Biochemist: The target is an SCP domain-containing protein from Streptomyces: MRQNGLRTTGLGGWMAAVMVAAALAPGAAARAAVPPSAAIGEQAEAAAAVRKPEINGFMTIVNKARADVGVLPLVWDDTLTAHARHWARLRVDDCGLIHSNSRYGENLAKGTSADFSMPDAARLWVEEKPDYDRAANSCVKGKPCLHYTQVVWRTSTRVGAAKVRCGNGWTYVVANFDPPGNWVGRRPY

The starting design is a 65-residue minibinder: MEKLIKFLKIYFEYKKEYKTVIVKGKEHPASVEPVIDKNGQPLLLLHIKFDGGIEIYSFIFFDVI

Structure prediction before any mutation:
């Protein structure tokens, strides 16, 4: 009577349950966290040179702002552009705030539109002009002006800039100025 | 020592002034934070967030004489 230990109920029942449970529970935990190293398309976009008409539009806006206040135009500089491109590429995954650690002046802009352009960034910066109080050498209370003051900084002579589209869909524009501007206590013009 | 005190005084004034900014009649979040360059020299970063997912930044430099 003790050889009825062949319990079909034990083995058959739980095997089916195991198959069902294994299919459902662990999928969420695995985080096959597609390695960021597979972000190939985004590095290619980050490395793409900014097109000449976009650079010309950027320089027209910046140098008009300088001419309007009697400051000599900036010269586009390939070394500063390579620097800007290098630092922009470090953040291609998420457009996170990474500022450079160099001694260049630096303005940045980012936006959620794929069409956000270098001229768009320059426009945002120079539109601060009404909020710069030249007589006081300060921004109007409560208003920003320091992107504008860097753009028109008299002793800055060169500029380079880069644009990248980030993996999170943002567009990042960085410009570097040399010599740097925005020195506390000094005047842009 | 005097250079550090001057930096901290300016930093706290900027931090107080730029908690928000007004652009085209509208208030926007802003912040000022210290940054150390590759030579160990301090500078400030001004950050402004606009509507529509636009953000801008600029550096502010100090004489360290």
């Amino acid at each position: 009577m003790r050889q009825n230990g062949l319990r079909t109920t034990g083995l058959g029942g739980w095997m089916a349950a195991v198959m069902v449970a294994a299919a459902l529970a662990p999928g969420a935990a695995a985080r096959a966290a597609v390695p960021p190293s597979a972000a190939i398309g985004e590095q290619a976009e980050a490395a793409a040179a900014v097109r000449k008409p976009e650079i010309n539009g950027f320089m027209t806006i910046v140098n008009k702002a300088r001419a309007d206040v009697g400051v000599l135009p900036l010269v586009w500089d390939d070394t500063l552009t390579a620097h800007a491109r290098h630092w922009a590429r470090l953040r291609v995954d998420d457009c996170g705030l990474i500022h450079s650690n160099s001694r260049y002046g630096e303005n940045l802009a980012k936006g959620t539109s794929a069409d956000f352009s270098m001229p768009d960034a320059a426009r945002l910066w120079v539109e601060e002009k009404p909020d710069y109080d030249r007589a006081a050498n300060s921004c109007v209370k409560g208003k920003p002006c320091l992107h504008y003051t860097q753009v028109v900084w008299r002793t800055s002579t060169r500029v380079g800039a880069a644009k990248v589209r980030c993996g999170n869909g943002w567009t990042y524009v960085v410009a570097n100025f040399d010599p740097p501007g925005n020195w506390v206590g000094r005047r842009p013009y | 020592m005097e250079k550090l005190i001057k930096f901290l005084k300016i930093y706290f004034e900027y931090k107080k002034e730029y908690k928000t900014v007004i652009v085209k009649g509208k208030e926007h979040p802003a912040s000022v934070e210290p940054v150390i360059d590759k030579n160990g020299q301090p500078l400030l970063l001004l950050h402004i967030k606009f509507d529509g997912g636009i953000e801008i930044y600029s550096f502010i430099f100090f004489d360290v004489i």

How does it sit?

Structural biologist: All structures and binding effects here are computed predictions, not measurements. The binder's fourth strand pairs with the target strand running from E106 to K110, then meets the target loop around N182. Its first strand lies against another target loop, G142 to P144. Each step is compared with the baseline, the best design so far.

Biochemist: In a binder loop, G52 hydrogen-bonds through its backbone to target T112. Would the binder bind better or worse after G52→D?

Structural biologist: Worse, by prediction. The bond survives, so the contacts don't explain it. Perhaps the loop needs glycine's flexibility.

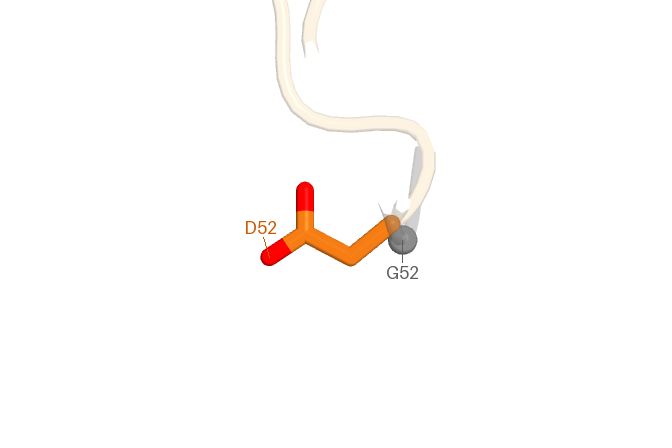
G52→D, with the old binder overlaid on the new pose, old residue gray and new orange; target residues, otherwise blue, are too distant to appear. Throughout, dashed lines are the polar contacts of just the one model drawn; the text counts only contacts that most of the models share.

Biochemist: E17, on the binder's helix, hydrogen-bonds to the backbone of target G142. Does E17→L favour or disfavour binding?

Structural biologist: It is predicted to disfavour binding. Leucine only grazes G142, and its inability to form that bond is the likely cost. Binder L45 also loses contact with target H99.

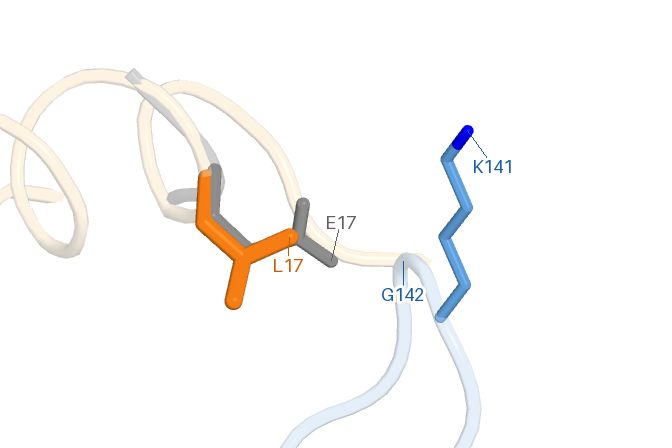
E17→L beside target K141 and G142.

Biochemist: Fourth-strand F59 rests against target H99 and E106, with backbone bonds to E106 and N182. Would F59→V be worth keeping?

Structural biologist: Not especially; predicted binding barely changes. Valine keeps those contacts while a few others rearrange, so the aromatic ring seems dispensable.

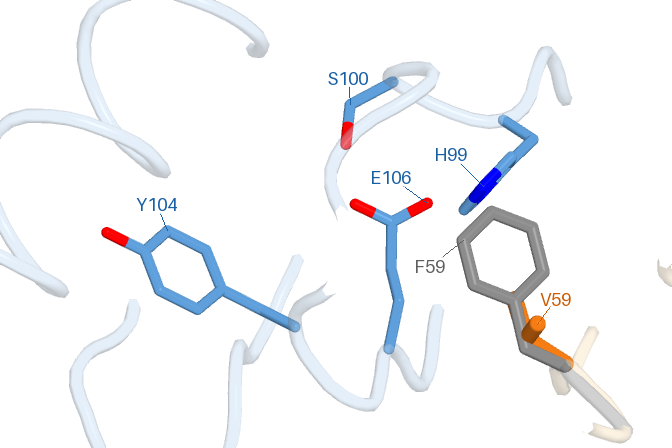
F59→V with target H99, S100, Y104 and E106.

Biochemist: First-strand T20 just brushes target G142. Would T20→H bind less well than the baseline?

Structural biologist: Yes, less well, as modelled. Histidine makes the same marginal contact. Binder S58 loses its backbone bond to target H147, so the effect may be indirect.

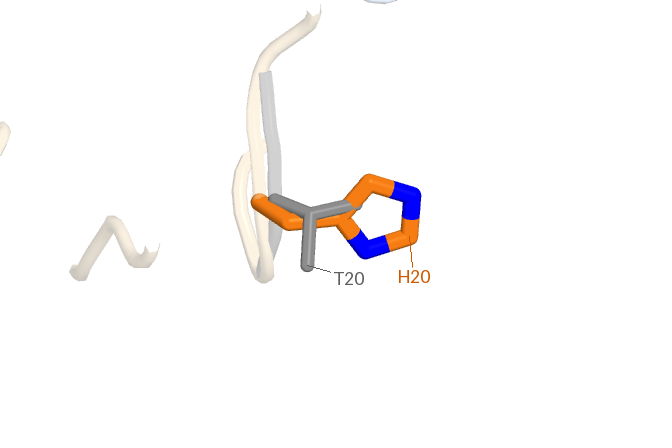
T20→H, with no target residue near enough to draw.

Biochemist: Back to F59, lying against target H99 and E106. Is F59→Y affinity-enhancing, affinity-reducing or affinity-neutral?

Structural biologist: Affinity-reducing, in the prediction. Tyrosine retains the contacts and adds a hydrogen bond to the backbone of target S100. Accommodating a hydroxyl on that rigid ring may cost more than the bond repays.

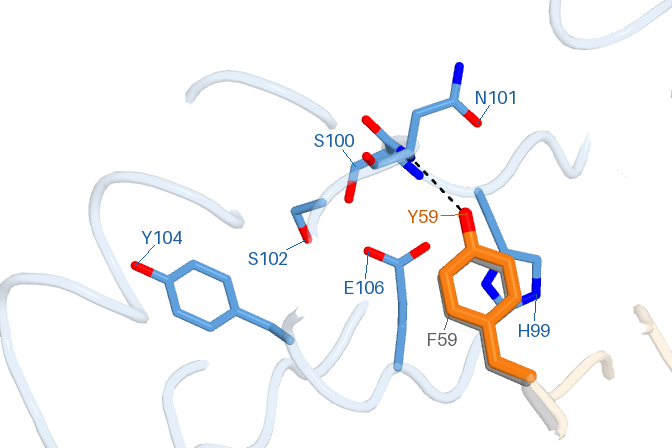
F59→Y near target H99, S100, S102 and E106.

Biochemist: Fourth-strand I54 leans on target F116. Would binding be better or worse after I54→D?

Structural biologist: Far worse, by prediction. Aspartate bonds to the backbone of target T112 but gives up F116. A charge is probably costly in this hydrophobic spot, where it must shed water.

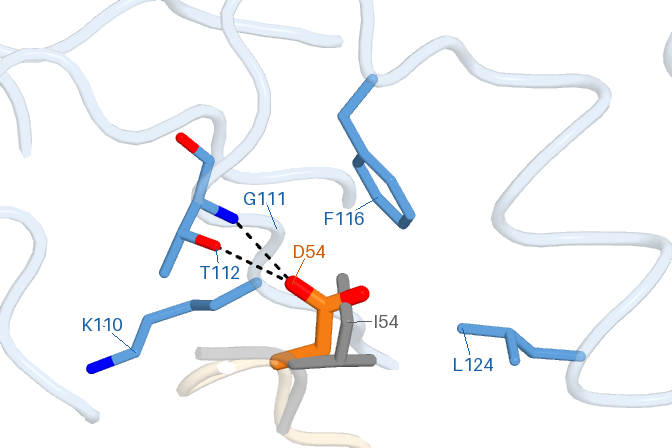
I54→D among target T112, F116 and L124.

Biochemist: Its neighbour E55 forms a backbone bond and a salt bridge with target K110, and touches W170. What does E55→F do for binding?

Structural biologist: It is predicted to disfavour binding strongly. No reliable pose emerges, so the new contacts are unknown. Removing the charge that complements K110 is a plausible cause.

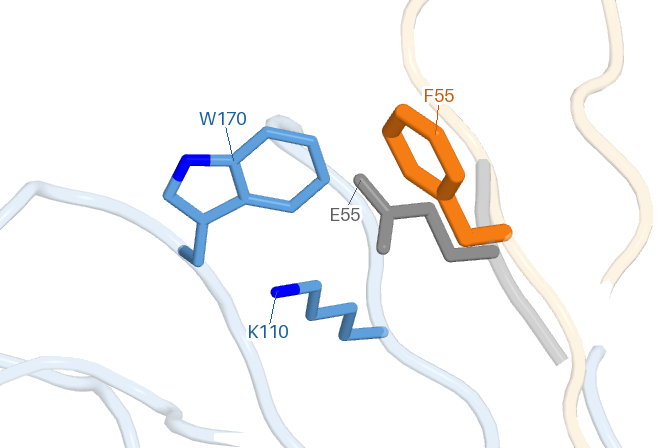
E55→F beside target K110 and W170.

Biochemist: Midway along that strand, S58 hydrogen-bonds to target N107 and N182 and sits against H147. Would S58→K be worth adopting?

Structural biologist: No, predicted binding declines sharply, and the binder cannot be placed with confidence. Lysine is probably too long for this recess, and its charge hard to bury.

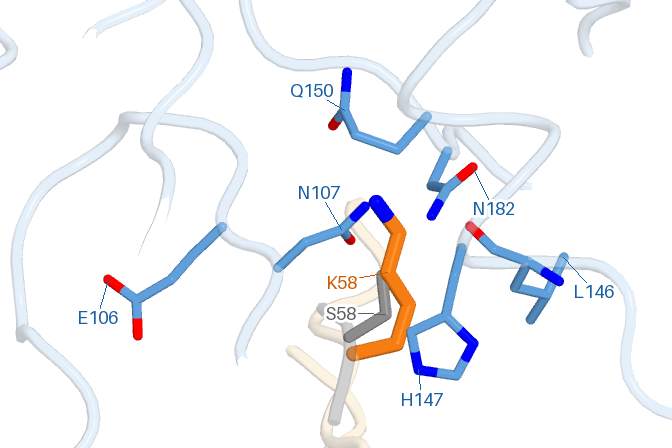
S58→K overlaid on the earlier pose, with target N107, L146, H147 and N182.

Biochemist: Fourth-strand F61 nestles among target R103, Y104, G105, P180 and W183. Would F61→V bind less well than the baseline?

Structural biologist: Yes, it is expected to bind much less well. The pose becomes uncertain. Valine presumably cannot span a pocket where the ring bridges two stretches of target chain.

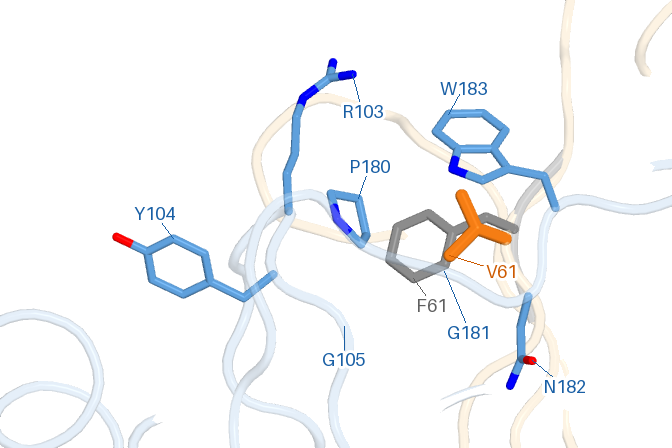
F61→V with target R103, Y104, G105, P180 and W183.

Biochemist: Return to binder S58, beside target N107, H147 and N182. How would you categorise S58→H?

Structural biologist: Strongly affinity-reducing, as computed. Histidine touches target L146, H147 and N182, but the N107 bond goes, as does binder F59's backbone bond to N182. As with lysine, I suspect crowding.

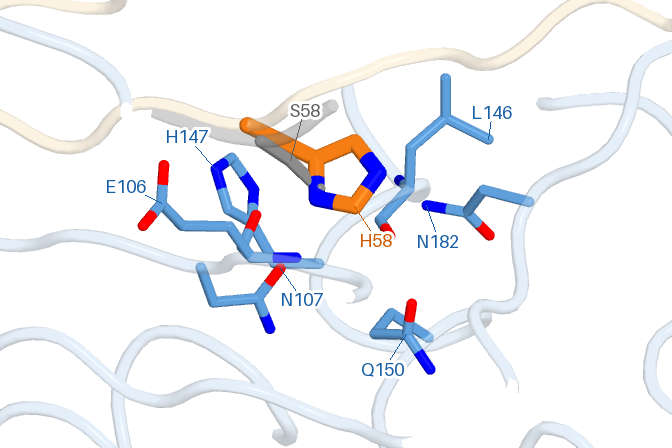
S58→H among target N107, L146, H147 and N182.

Biochemist: Next door, binder Y57 lies on target L97 and L108, with backbone bonds to L108 and H147. Better or worse after Y57→S?

Structural biologist: Better, by prediction, so this becomes the baseline. Serine preserves those contacts and binder I56 gains target W125, although binder K38 and G52 lose backbone bonds. Shedding the ring may let the strand settle more comfortably.

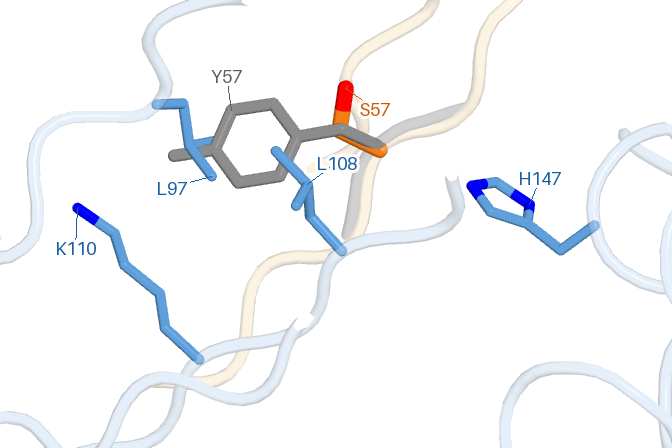
Y57→S with target L97, L108, K110 and H147.

Biochemist: First-strand V21 rests on target P144. Does V21→F favour or disfavour binding?

Structural biologist: It heavily disfavours predicted binding, leaving no trustworthy pose. The larger side chain may not fit against that proline.

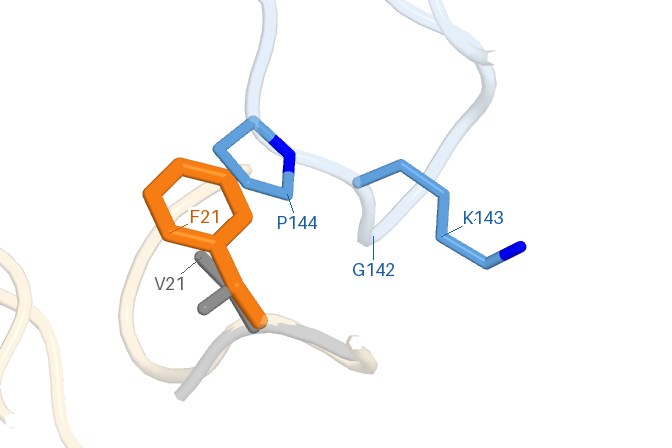
V21→F beside target G142, K143 and P144.

Biochemist: The binder's new S57 touches target L97 and L108. Would S57→Q be worth keeping?

Structural biologist: No, modelled binding falls steeply. Glutamine has the same partners, so the contacts offer no explanation.

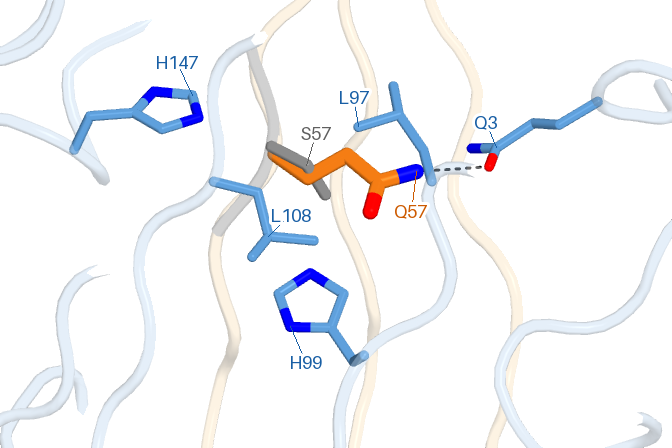
S57→Q near target L97, H99, L108 and H147.

Biochemist: At that same serine against target L97 and L108, would S57→N bind less well than the baseline?

Structural biologist: Yes, far less well in the prediction. The contacts persist, but the pose shifts. Both amides may be awkward to bury beside leucines, where little serine is tolerated.

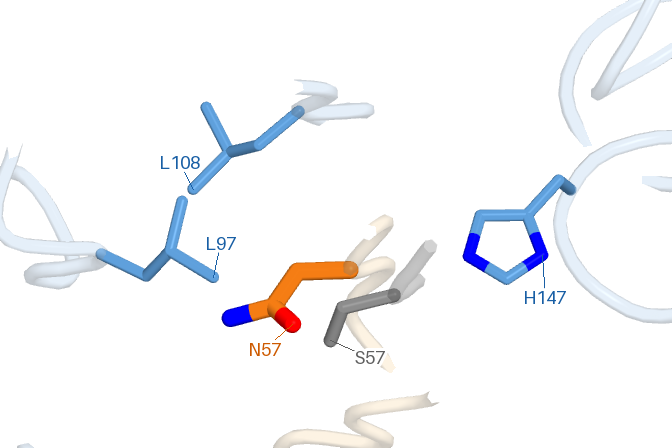
S57→N with target L97, L108 and H147.

Biochemist: Binder S58 now hydrogen-bonds to target N107, N182 and the E106 backbone, and touches H147. How would you classify S58→V?

Structural biologist: Affinity-enhancing, as computed, and it joins S57 in the baseline. Valine gives up those bonds, fits against target L146 and H147, and bonds through its backbone to H99. Given lysine and histidine, the recess seems to need something compact, with nonpolar packing worth more than serine's bonds.

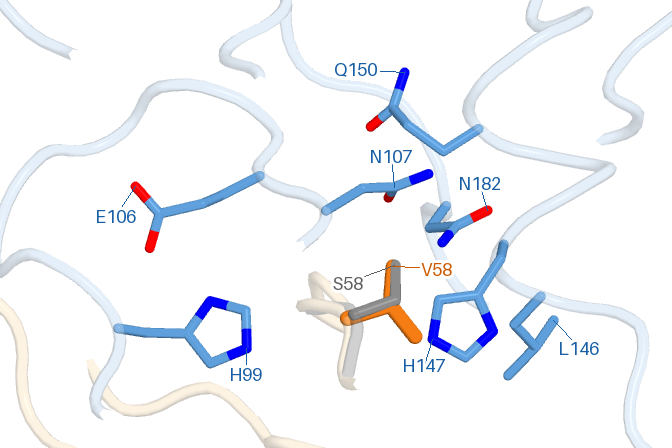
S58→V among target H99, N107, L146 and H147.

Biochemist: Binder F59 still lies against target H99 and E106. Would binding be better or worse after F59→K?

Structural biologist: Better, as modelled, so it is carried forward too. Lysine keeps the packing and backbone bonds, adding hydrogen bonds to the target backbone at S100, S102 and Y104, and to the S102 side chain. Its flexible chain probably delivers the amino group to oxygens that tyrosine's hydroxyl cannot engage together.

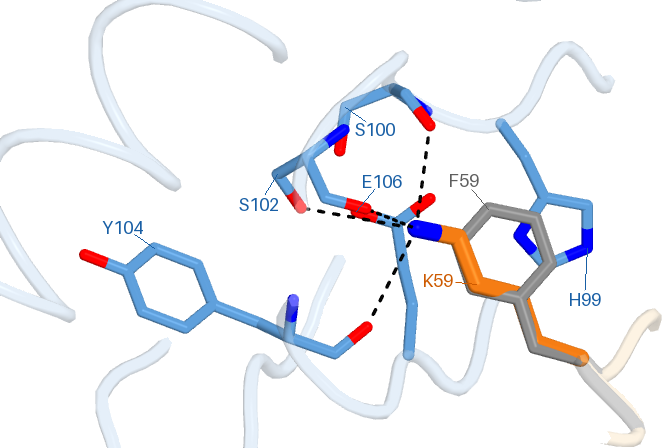
F59→K with target H99, S100, S102, Y104 and E106.

Biochemist: Fourth-strand I56 contacts target A109, L124 and H147. Does I56→V favour or disfavour binding?

Structural biologist: Neither, by prediction, and the baseline stays. Valine keeps A109 and H147 but loses L124, suggesting that this contact adds little.

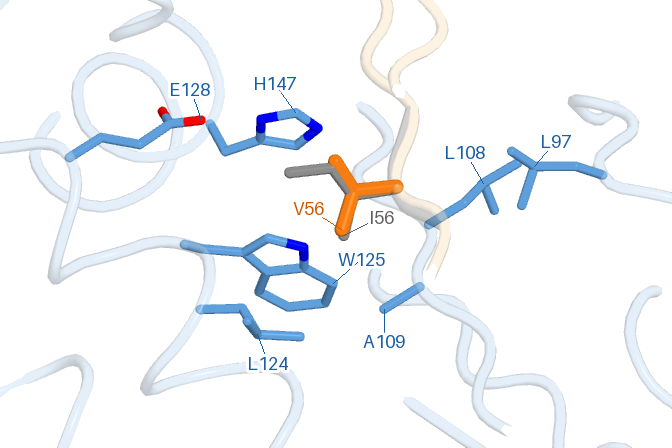
I56→V near target A109, L124, W125 and H147.

Biochemist: Third-strand L45 touches target H99. Would L45→Y be worth adopting?

Structural biologist: Not especially; computed binding hardly moves. Tyrosine also rests on H99, and its extra bulk apparently finds nothing useful.

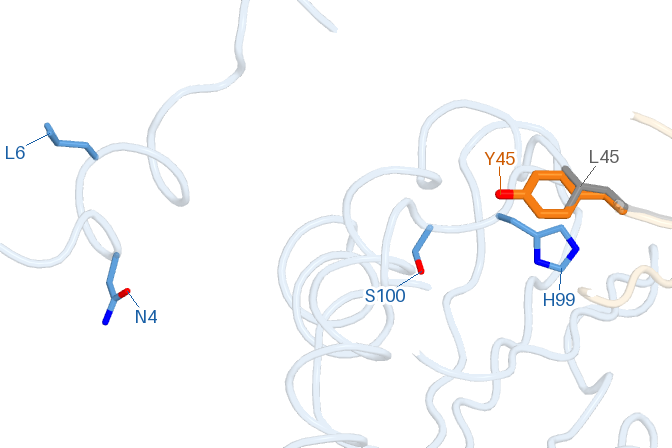
L45→Y beside target N4, L6, H99 and S100.

Biochemist: Which design comes out best overall?

Structural biologist: The one carrying Y57→S, S58→V and F59→K, predicted to bind far better than the start, with a confidently modelled interface: MEKLIKFLKIYFEYKKEYKTVIVKGKEHPASVEPVIDKNGQPLLLLHIKFDGGIEISVKIFFDVI

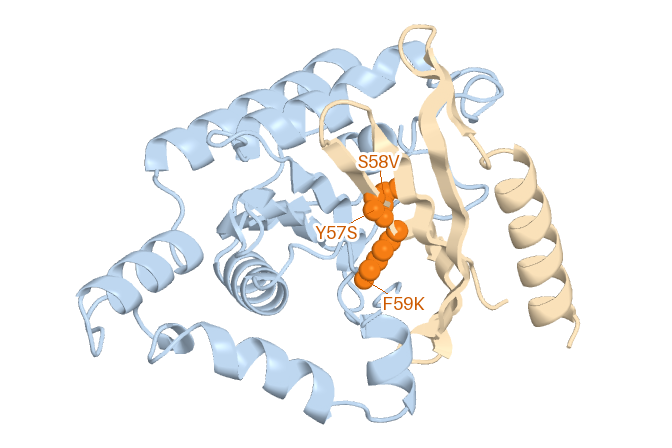
The final complex, target pale blue and binder pale orange, with side chains that differ from the start as orange spheres.

Biochemist: So what does this target want from a binder?

Structural biologist: The predictions favour a strand that pairs with the target's backbone and matches each side chain to its niche. On the binder, that means hydrophobic I54, acidic E55 near target K110, isoleucine or valine at 56, small serine at 57 and compact, nonpolar valine at 58. Lysine at 59 reaches the oxygens of a target loop, and the ring of F61 fills a broad pocket. Away from that strand, they favour keeping binder E17 for its hydrogen bond, modest V21 against target P144, T20 and the loop's G52.

They argue against bulk at binder positions 21 and 58, aspartate at 54, phenylalanine at 55, amides at 57, tyrosine at 59 and shrinking 61 to valine. An added hydrogen bond seems to help only when the side chain carrying it also fits.